Engineer: The target is a DUF2750 domain-containing protein from Corallincola.

Target sequence: MTDTAKNTTALFGEKSETRYEAFLEMALAAEQVWVLKDDEGCLIVTSGDEECLPVWPSEDAAAACAIADWKGLEPLAVSLVDWMEKWLPGMEKDDRVVAVFPNLAGESLVVSASELYAELDA

Starting binder: NFYREIDLEELLRRLEERIRELGIDEVEVEISLENPNILYVYFRLREDGKWYAVLLHLRRFPSLEALTEEIIREFEEFPENFPRFRRR

The two are predicted to dock like this:
């Protein structure tokens, strides 16, 4: 059954809280997460004073958001081990926050790296 | 066991002697309060002024020398194995 991949992008229609919970479940099950990058590095967006890293639970969800200002960026898989051991600790040191599973309008819950670490380590 | 008797001051001293030629201008080390087998190594790249981290499992290392060399290897491979953050 391949319905799981279709359900990932279908979740864009759900509330941000629902997508957040789905992200936690999918990241743990797949043992990886997805970000967007180009040849110069990984996407970070600024909202007010905060630097924010968008992250998705699947390649398809990340790729679907490579539109408009993010056109031309490509999905990058990050193993859950690297996410927990390298990405989240470094982002916490810089006070960089995480936008979890943005939809096509750019809406998502935004959480601290330490908060997300705790949810995934639970 | 090595990890129960780790000399963090000496580890930091060894790292600080080696980081300038690696493009790193500051390093910090910290054993996790929640799990004493976990060592966080934070380092700031000179090129972008941002902090990065690697996490190491102390039980995997038989000596301070082995731990130091693995941390240096992580620093040397970092640009190739972990893309820089960039604002868009």
């Amino acid at each position: 059954m391949t319905d799981t991949a279709k359900n990932t992008t279908a979740l864009f229609g759900e509330k941000s809280e629902t997508r957040y919970e789905a992200f936690l479940e999918m990241a743990l099950a797949a043992e990886q997460v997805w970000v967007l990058k180009d040849d110069e590095g990984c996407l970070i967006v600024t909202s007010g004073d905060e630097e924010c890293l968008p992250v998705w639970p699947s390649e398809d969800a990340a790729a679907a958001c490579a539109i408009a200002d993010w056109k031309g960026l490509e999905p990058l898989a990050v193993s859950l081990v690297d996410w927990m051991e390298k990405w989240l600790p470094g982002m916490e040191k810089d006070d960089r926050v995480v936008a979890v599973f943005p939809n096509l309008a750019g809406e998502s819950l935004v959480v601290s790296a330490s908060e997300l670490y705790a949810e995934l380590d639970a | 066991n090595f990890y129960r008797e780790i000399d963090l001051e000496e580890l930091l001293r060894r790292l600080e002697e080696r980081i300038r030629e690696l493009g790193i201008d500051e390093v910090e080390v910290e054993i996790s309060l929640e799990n004493p087998n976990i060592l966080y190594v934070y380092f700031r790249l000179r090129e972008d002024g941002k902090w990065y981290a690697v996490l190491l499992h102390l039980r995997r290392f038989p000596s301070l020398e082995a731990l130091t060399e693995e941390i240096i290897r992580e620093f040397e491979e970092f640009p190739e194995n972990f893309p820089r953050f960039r604002r868009r």

Analyst: Every structure and outcome here is a computer prediction, with nothing measured in a lab.

Engineer: With E74G, in the binder's second helix, does it become less sticky toward the target?

Analyst: Yes, it is predicted to be less sticky. Neither this variant nor the starting design settles reliably on the target, so contacts cannot explain why. The starting design remains the baseline.

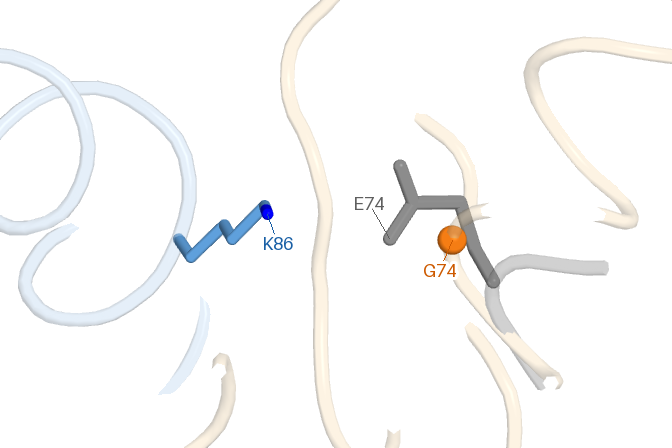
E74G is shown with target K86, with the old side chain in gray, the new one in orange and the target's residues in blue. Dashes in these pictures mark polar contacts in a single prediction; some don't hold up in repeat predictions, and the text doesn't count them.

Engineer: Does pairing Y42E in strand 2 with L55R in strand 3 gain or lose affinity?

Analyst: It loses predicted affinity, so neither replacement stays. Both put a charge in place of a largely nonpolar side chain, but there is no dependable binding arrangement to interpret, and their effects cannot be separated.

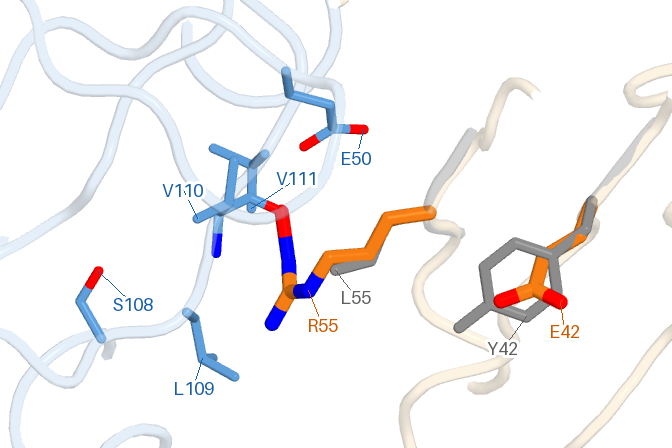
L55R and Y42E are shown with target E50, S108, L109, V110 and V111, with the old binder laid onto the new pose.

Engineer: Is binding worse or better with A53E, in strand 3?

Analyst: Worse, as modelled, and the baseline stands. A small side chain becomes a longer, acidic one, but the binder's placement is still too uncertain to supply a reason.

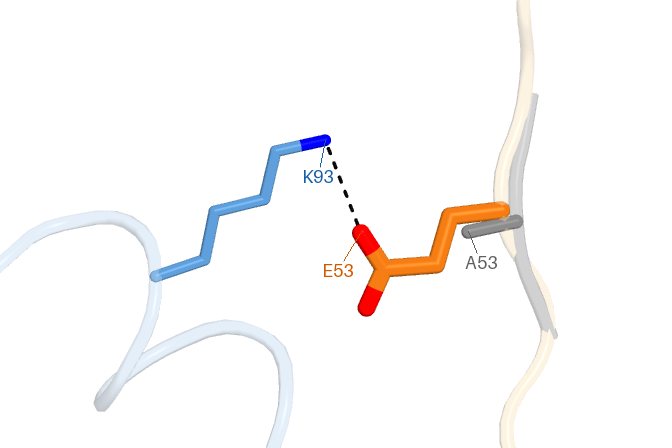
A53E is shown with target K93, with the old binder laid onto the new pose.

Engineer: If a variant with A53G and E74L were built, would it beat the baseline?

Analyst: Most likely, yes, by a large predicted margin. The binder now takes a definite position, with its G53 just brushing target E85, K86, P89 and G90, and its L74 grazing target K86. Removing a side chain may let strand 3 lie closer to this target helix, though neither replacement can take the credit alone. Both enter the baseline.

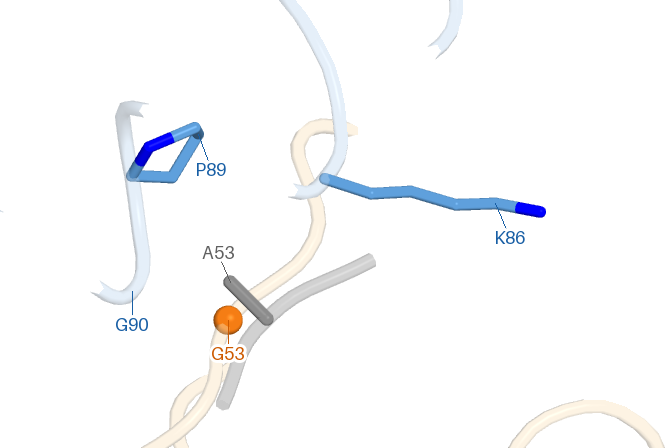
A53G is shown with target K86, P89 and G90.

Engineer: Does V54L, next along strand 3, leave affinity intact?

Analyst: No, computed affinity drops. Valine lightly touches target E85, K86 and P89, whereas leucine rests against K86. Binder R60 and E77 gain salt bridges to target E85 and K86 respectively, and binder R87 gains a hydrogen bond to target T46. These gains do not explain the decline. Valine stays.

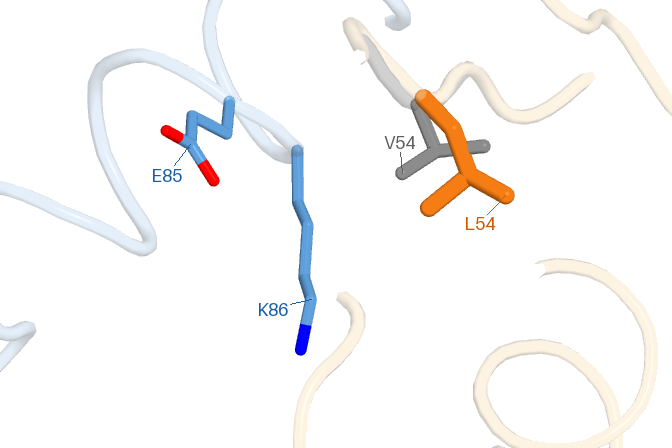
V54L is shown with target E85 and K86.

Engineer: Does F85M, in strand 4, make the binder less sticky?

Analyst: No, it is predicted to be about equally sticky. Both side chains lie against target I44, W87 and R96. Methionine trades target L53 for M91, while binder R88 picks up target L73. A flexible hydrophobic chain seems able to stand in for the ring, but the baseline keeps phenylalanine.

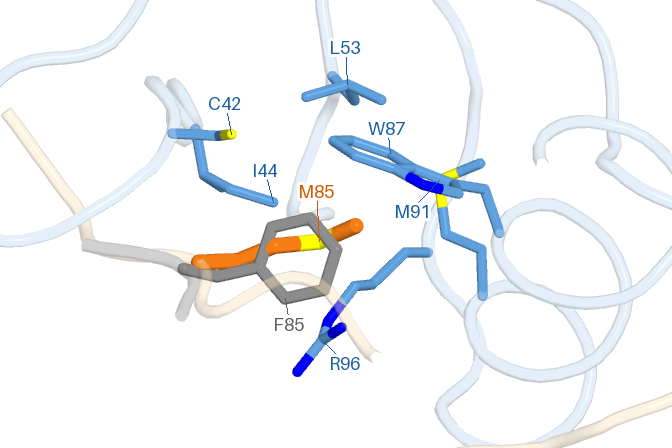
F85M is shown with target C42, I44, L53, W87, M91 and R96.

Engineer: Does K50H, in strand 3, gain or lose affinity against the baseline?

Analyst: It gains a great deal of predicted affinity. Lysine forms a salt bridge with target E51, but also holds its positive charge close to target R96. Histidine nestles against target D94 and R96 and hydrogen-bonds to both, and binder W51 adds a backbone hydrogen bond to that same D94. A shorter, mostly neutral side chain probably relieves repulsion while satisfying these polar neighbors. K50H joins the baseline.

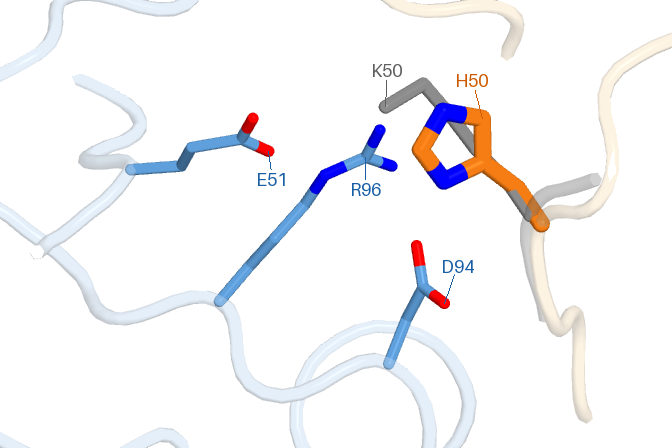
K50H is shown with target E51, D94 and R96.

Engineer: Is binding worse or better with L74E, which restores the original glutamate?

Analyst: Worse, in the prediction. A faint contact with target K86 becomes a salt bridge, but binder N81 loses its hydrogen bond to that lysine. Glutamate may draw the lysine away from a more useful partner. This isolates a benefit from leucine, which stays. Removing the charge may not be the whole benefit, since glycine here sets the starting design back.

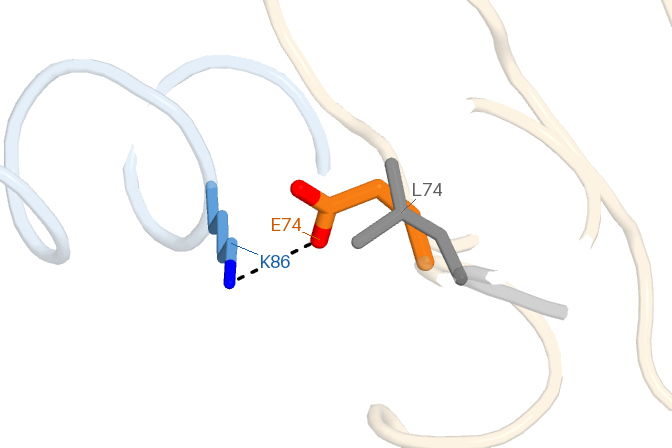
L74E is shown with target K86.

Engineer: Suppose V54L were built on this baseline, with H50 present. Would it come out ahead?

Analyst: Probably not; it is predicted to fall far short. Valine and leucine both lean on target K86 here, but binder Y40 loses its packing against target P89, and binder N81 loses its bond to target K86. The longer side chain may nudge neighboring contacts out of place. Valine is kept.

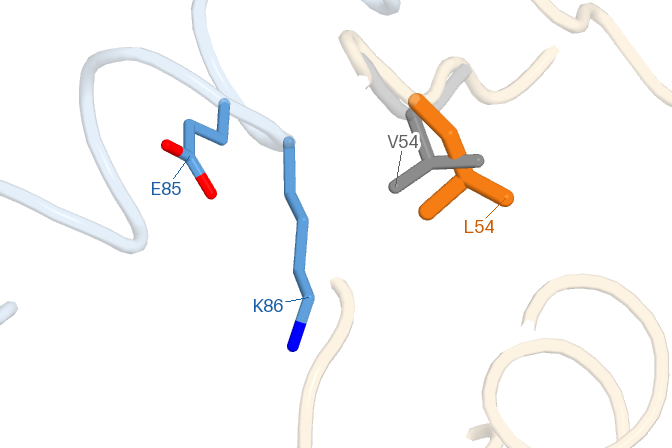
V54L is shown with target E85 and K86.

Engineer: Does V54F, together with N81D in the loop before strand 4, leave affinity intact?

Analyst: No, expected affinity drops, and the baseline holds. Phenylalanine still meets target K86, but aspartate gives up asparagine's hydrogen bond to that lysine and finds no stable partner, despite its complementary charge. Either replacement could be responsible.

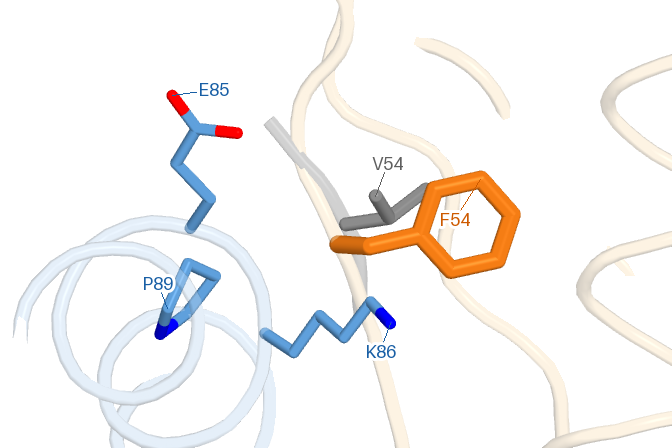
V54F is shown with target E85, K86 and P89.

Engineer: With N81G, plus R87E in strand 4, does the binder become less sticky?

Analyst: No, it is modelled as about equally sticky. Binder position 81 swaps its bond to target K86 for a backbone hydrogen bond to target W87, and position 87 loses its salt bridge to target E51. Binder E80 gains a backbone hydrogen bond to target K86, while binder R84 bonds to the backbone of target D39 and rests on E40. Meanwhile, binder Y40 and Y42 leave target P89, and binder H50 loses its bond to target D94. Gains and losses seem to cancel, and neither replacement is kept.

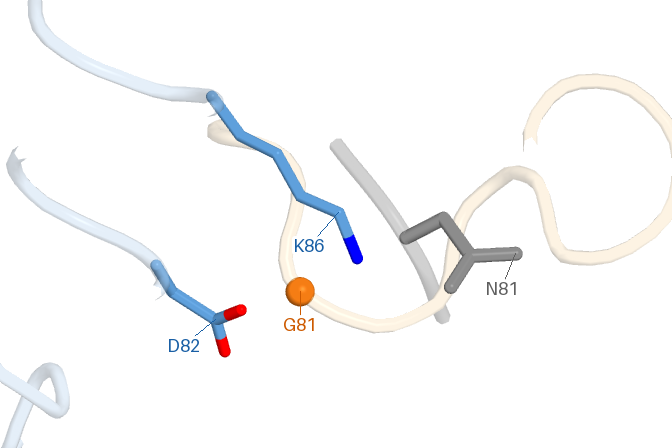
N81G is shown with target D82 and K86.

Engineer: Does the Y42M variant gain or lose affinity?

Analyst: It loses heavily in predicted affinity. The tyrosine lies against target P89 and K93, and with methionine the binder no longer docks convincingly. A broad ring probably suits the proline ring and the lysine's hydrocarbon stem better than a flexible chain does. Tyrosine stays.

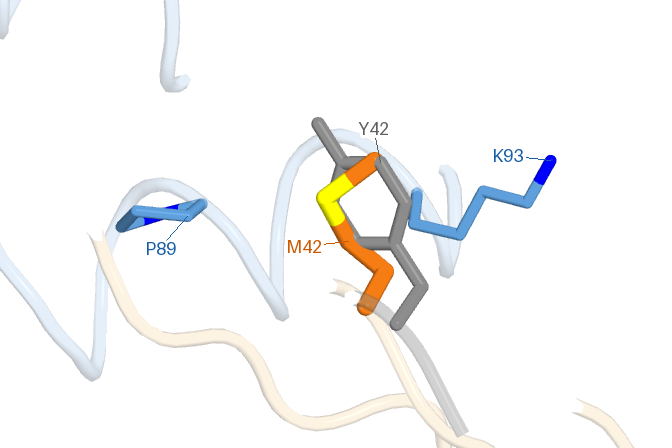
Y42M is shown with target P89 and K93.

Engineer: Is binding worse or better with L55V, in strand 3?

Analyst: Far worse, as computed. The backbone hydrogen bond and packing with target E85 survive, but valine contacts target P89 instead of Y117, and binder Y40 comes off P89. Leucine's extra reach appears to matter even though both side chains are hydrophobic, and the baseline retains it.

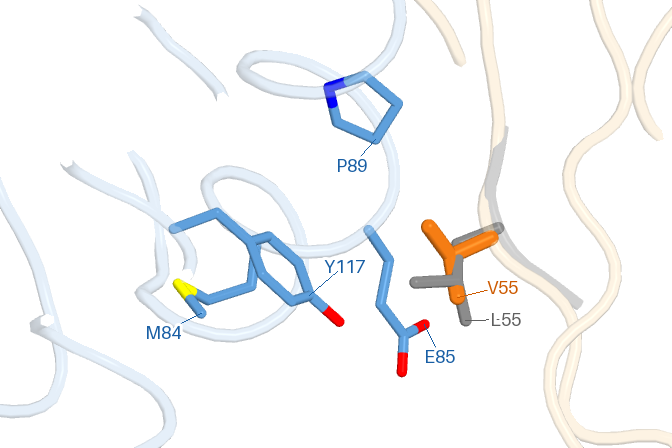
L55V is shown with target M84, E85, P89 and Y117.

Engineer: Would a variant built with Y42H and V54A beat the baseline?

Analyst: Probably not; its predicted binding is much weaker, and both replacements are dropped. In the baseline, binder Y42 covers target P89 and K93, and binder V54 meets target K86. With both made smaller, no reliable placement emerges. Lost packing is a plausible cause, but it cannot be assigned to one position.

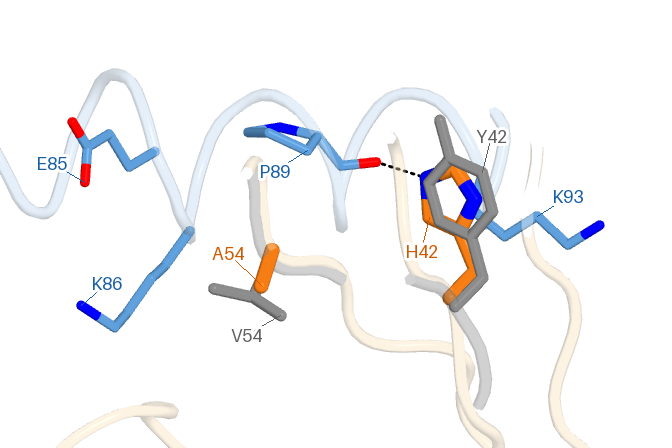
Y42H and V54A are shown with target E85, K86, P89 and K93.

Engineer: Does Y42A by itself leave affinity intact?

Analyst: No, predicted affinity drops steeply. Alanine still touches target K93 but misses P89, and binder Y40 also loses that proline. This supports the idea that the tyrosine's breadth helps hold strand 2 against the target helix. The baseline is unchanged.

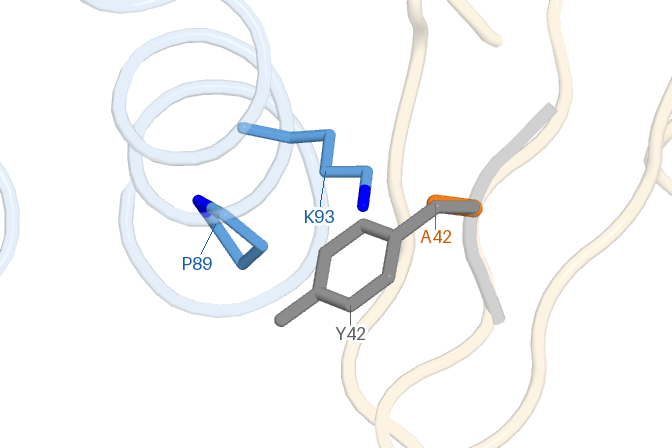
Y42A is shown with target P89 and K93.

Engineer: With R84V, in strand 4, is the binder less sticky?

Analyst: Yes, less sticky in the prediction. The position keeps its backbone pairing with target C42, and binder N81 and R86 gain packing against target D82 and C42 respectively. However, binder N81 loses its bond to target K86, binder F85 leaves target W87, and binder R87 loses its salt bridge to target E51. The cost seems to come through these neighbors, and arginine stays.

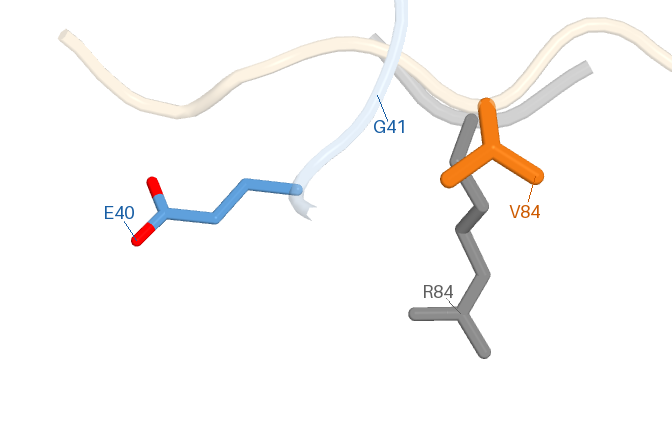
R84V is shown with target E40 and G41.

Engineer: Does combining G53S with F85D gain or lose affinity?

Analyst: It loses a great deal of computed affinity, along with any clear binding position. In the baseline, binder F85 sits among target C42, I44, L53, W87, M91 and R96, a mostly nonpolar pocket where burying aspartate would probably be costly. Serine might also crowd the target helix that glycine only skims. The effects are not separated, and neither replacement is kept.

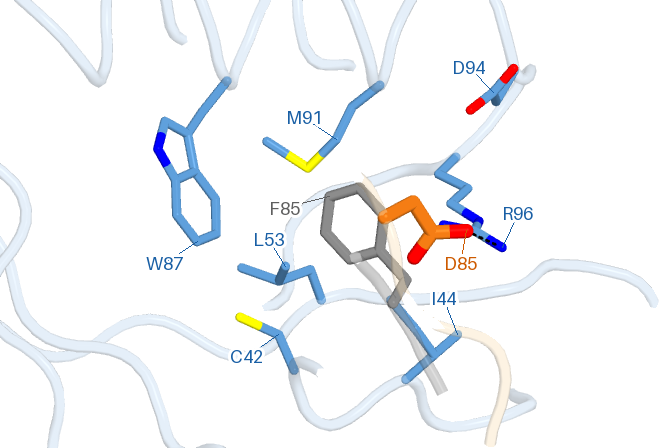
F85D is shown with target C42, I44, L53, W87, M91, D94 and R96.

Engineer: Is binding worse or better with E28K in strand 1 and Y40H in strand 2?

Analyst: Much worse, as predicted. The glutamate's salt bridge to target K93 gives way to neighboring positive charges, and histidine only grazes target P89 where tyrosine rests against it. Repulsion and thinner packing could both contribute. The baseline stands.

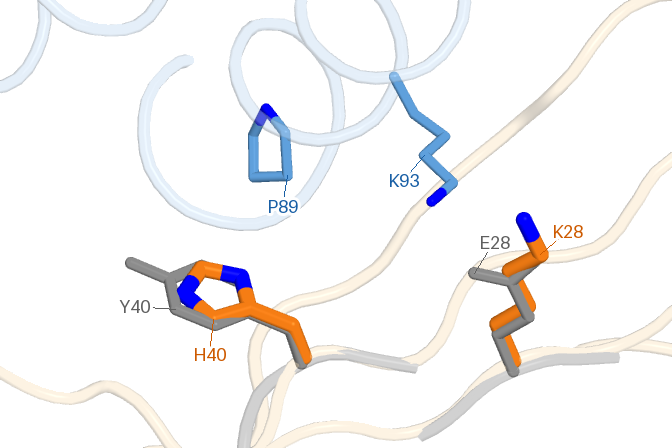
E28K and Y40H are shown with target P89 and K93.

Engineer: Which design comes out best overall?

Analyst: The one carrying K50H, A53G and E74L, which is predicted to bind far better than the starting design.

Final binder: NFYREIDLEELLRRLEERIRELGIDEVEVEISLENPNILYVYFRLREDGHWYGVLLHLRRFPSLEALTEEIIRLFEEFPENFPRFRRR

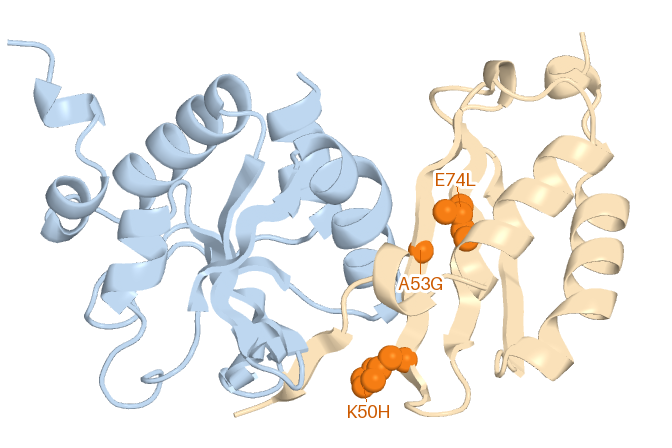
The whole final complex is shown with the target in pale blue, the binder in pale orange and the side chains that differ from the start as orange spheres.

Engineer: What does this target want from a binder?

Analyst: The predictions favor a binder whose strand 4 pairs with the target's strand, through backbone hydrogen bonds from binder R84, R86 and the adjoining R88 to target C42 and I44. Binder position 85 fills the nearby pocket with a sizeable hydrophobic side chain, either phenylalanine or methionine. Arginines suit the acidic surroundings, with binder R86 bridging to target D38 and E40, and binder R87 to target E51, though that last bridge appears replaceable by other contacts.

Along the target helix, they favor binder tyrosines at 40 and 42 over target P89, an acid at 28 facing target K93, and histidine at 50 bonding to target D94 and R96. In strand 3, the preferred set is glycine at 53, valine at 54 against target K86, and leucine at 55 reaching target Y117. Binder H57 and N81 supply hydrogen bonds to target E85 and K86 respectively, and leucine is preferred to glutamate at binder position 74.

The predictions argue against shrinking binder residue 42 or 55, lengthening 54 to leucine, putting valine at 84, or placing lysine at 50 beside target R96. Less certainly, because the evidence comes from paired replacements, they also discourage an acid at binder position 85 and a positive charge facing target K93.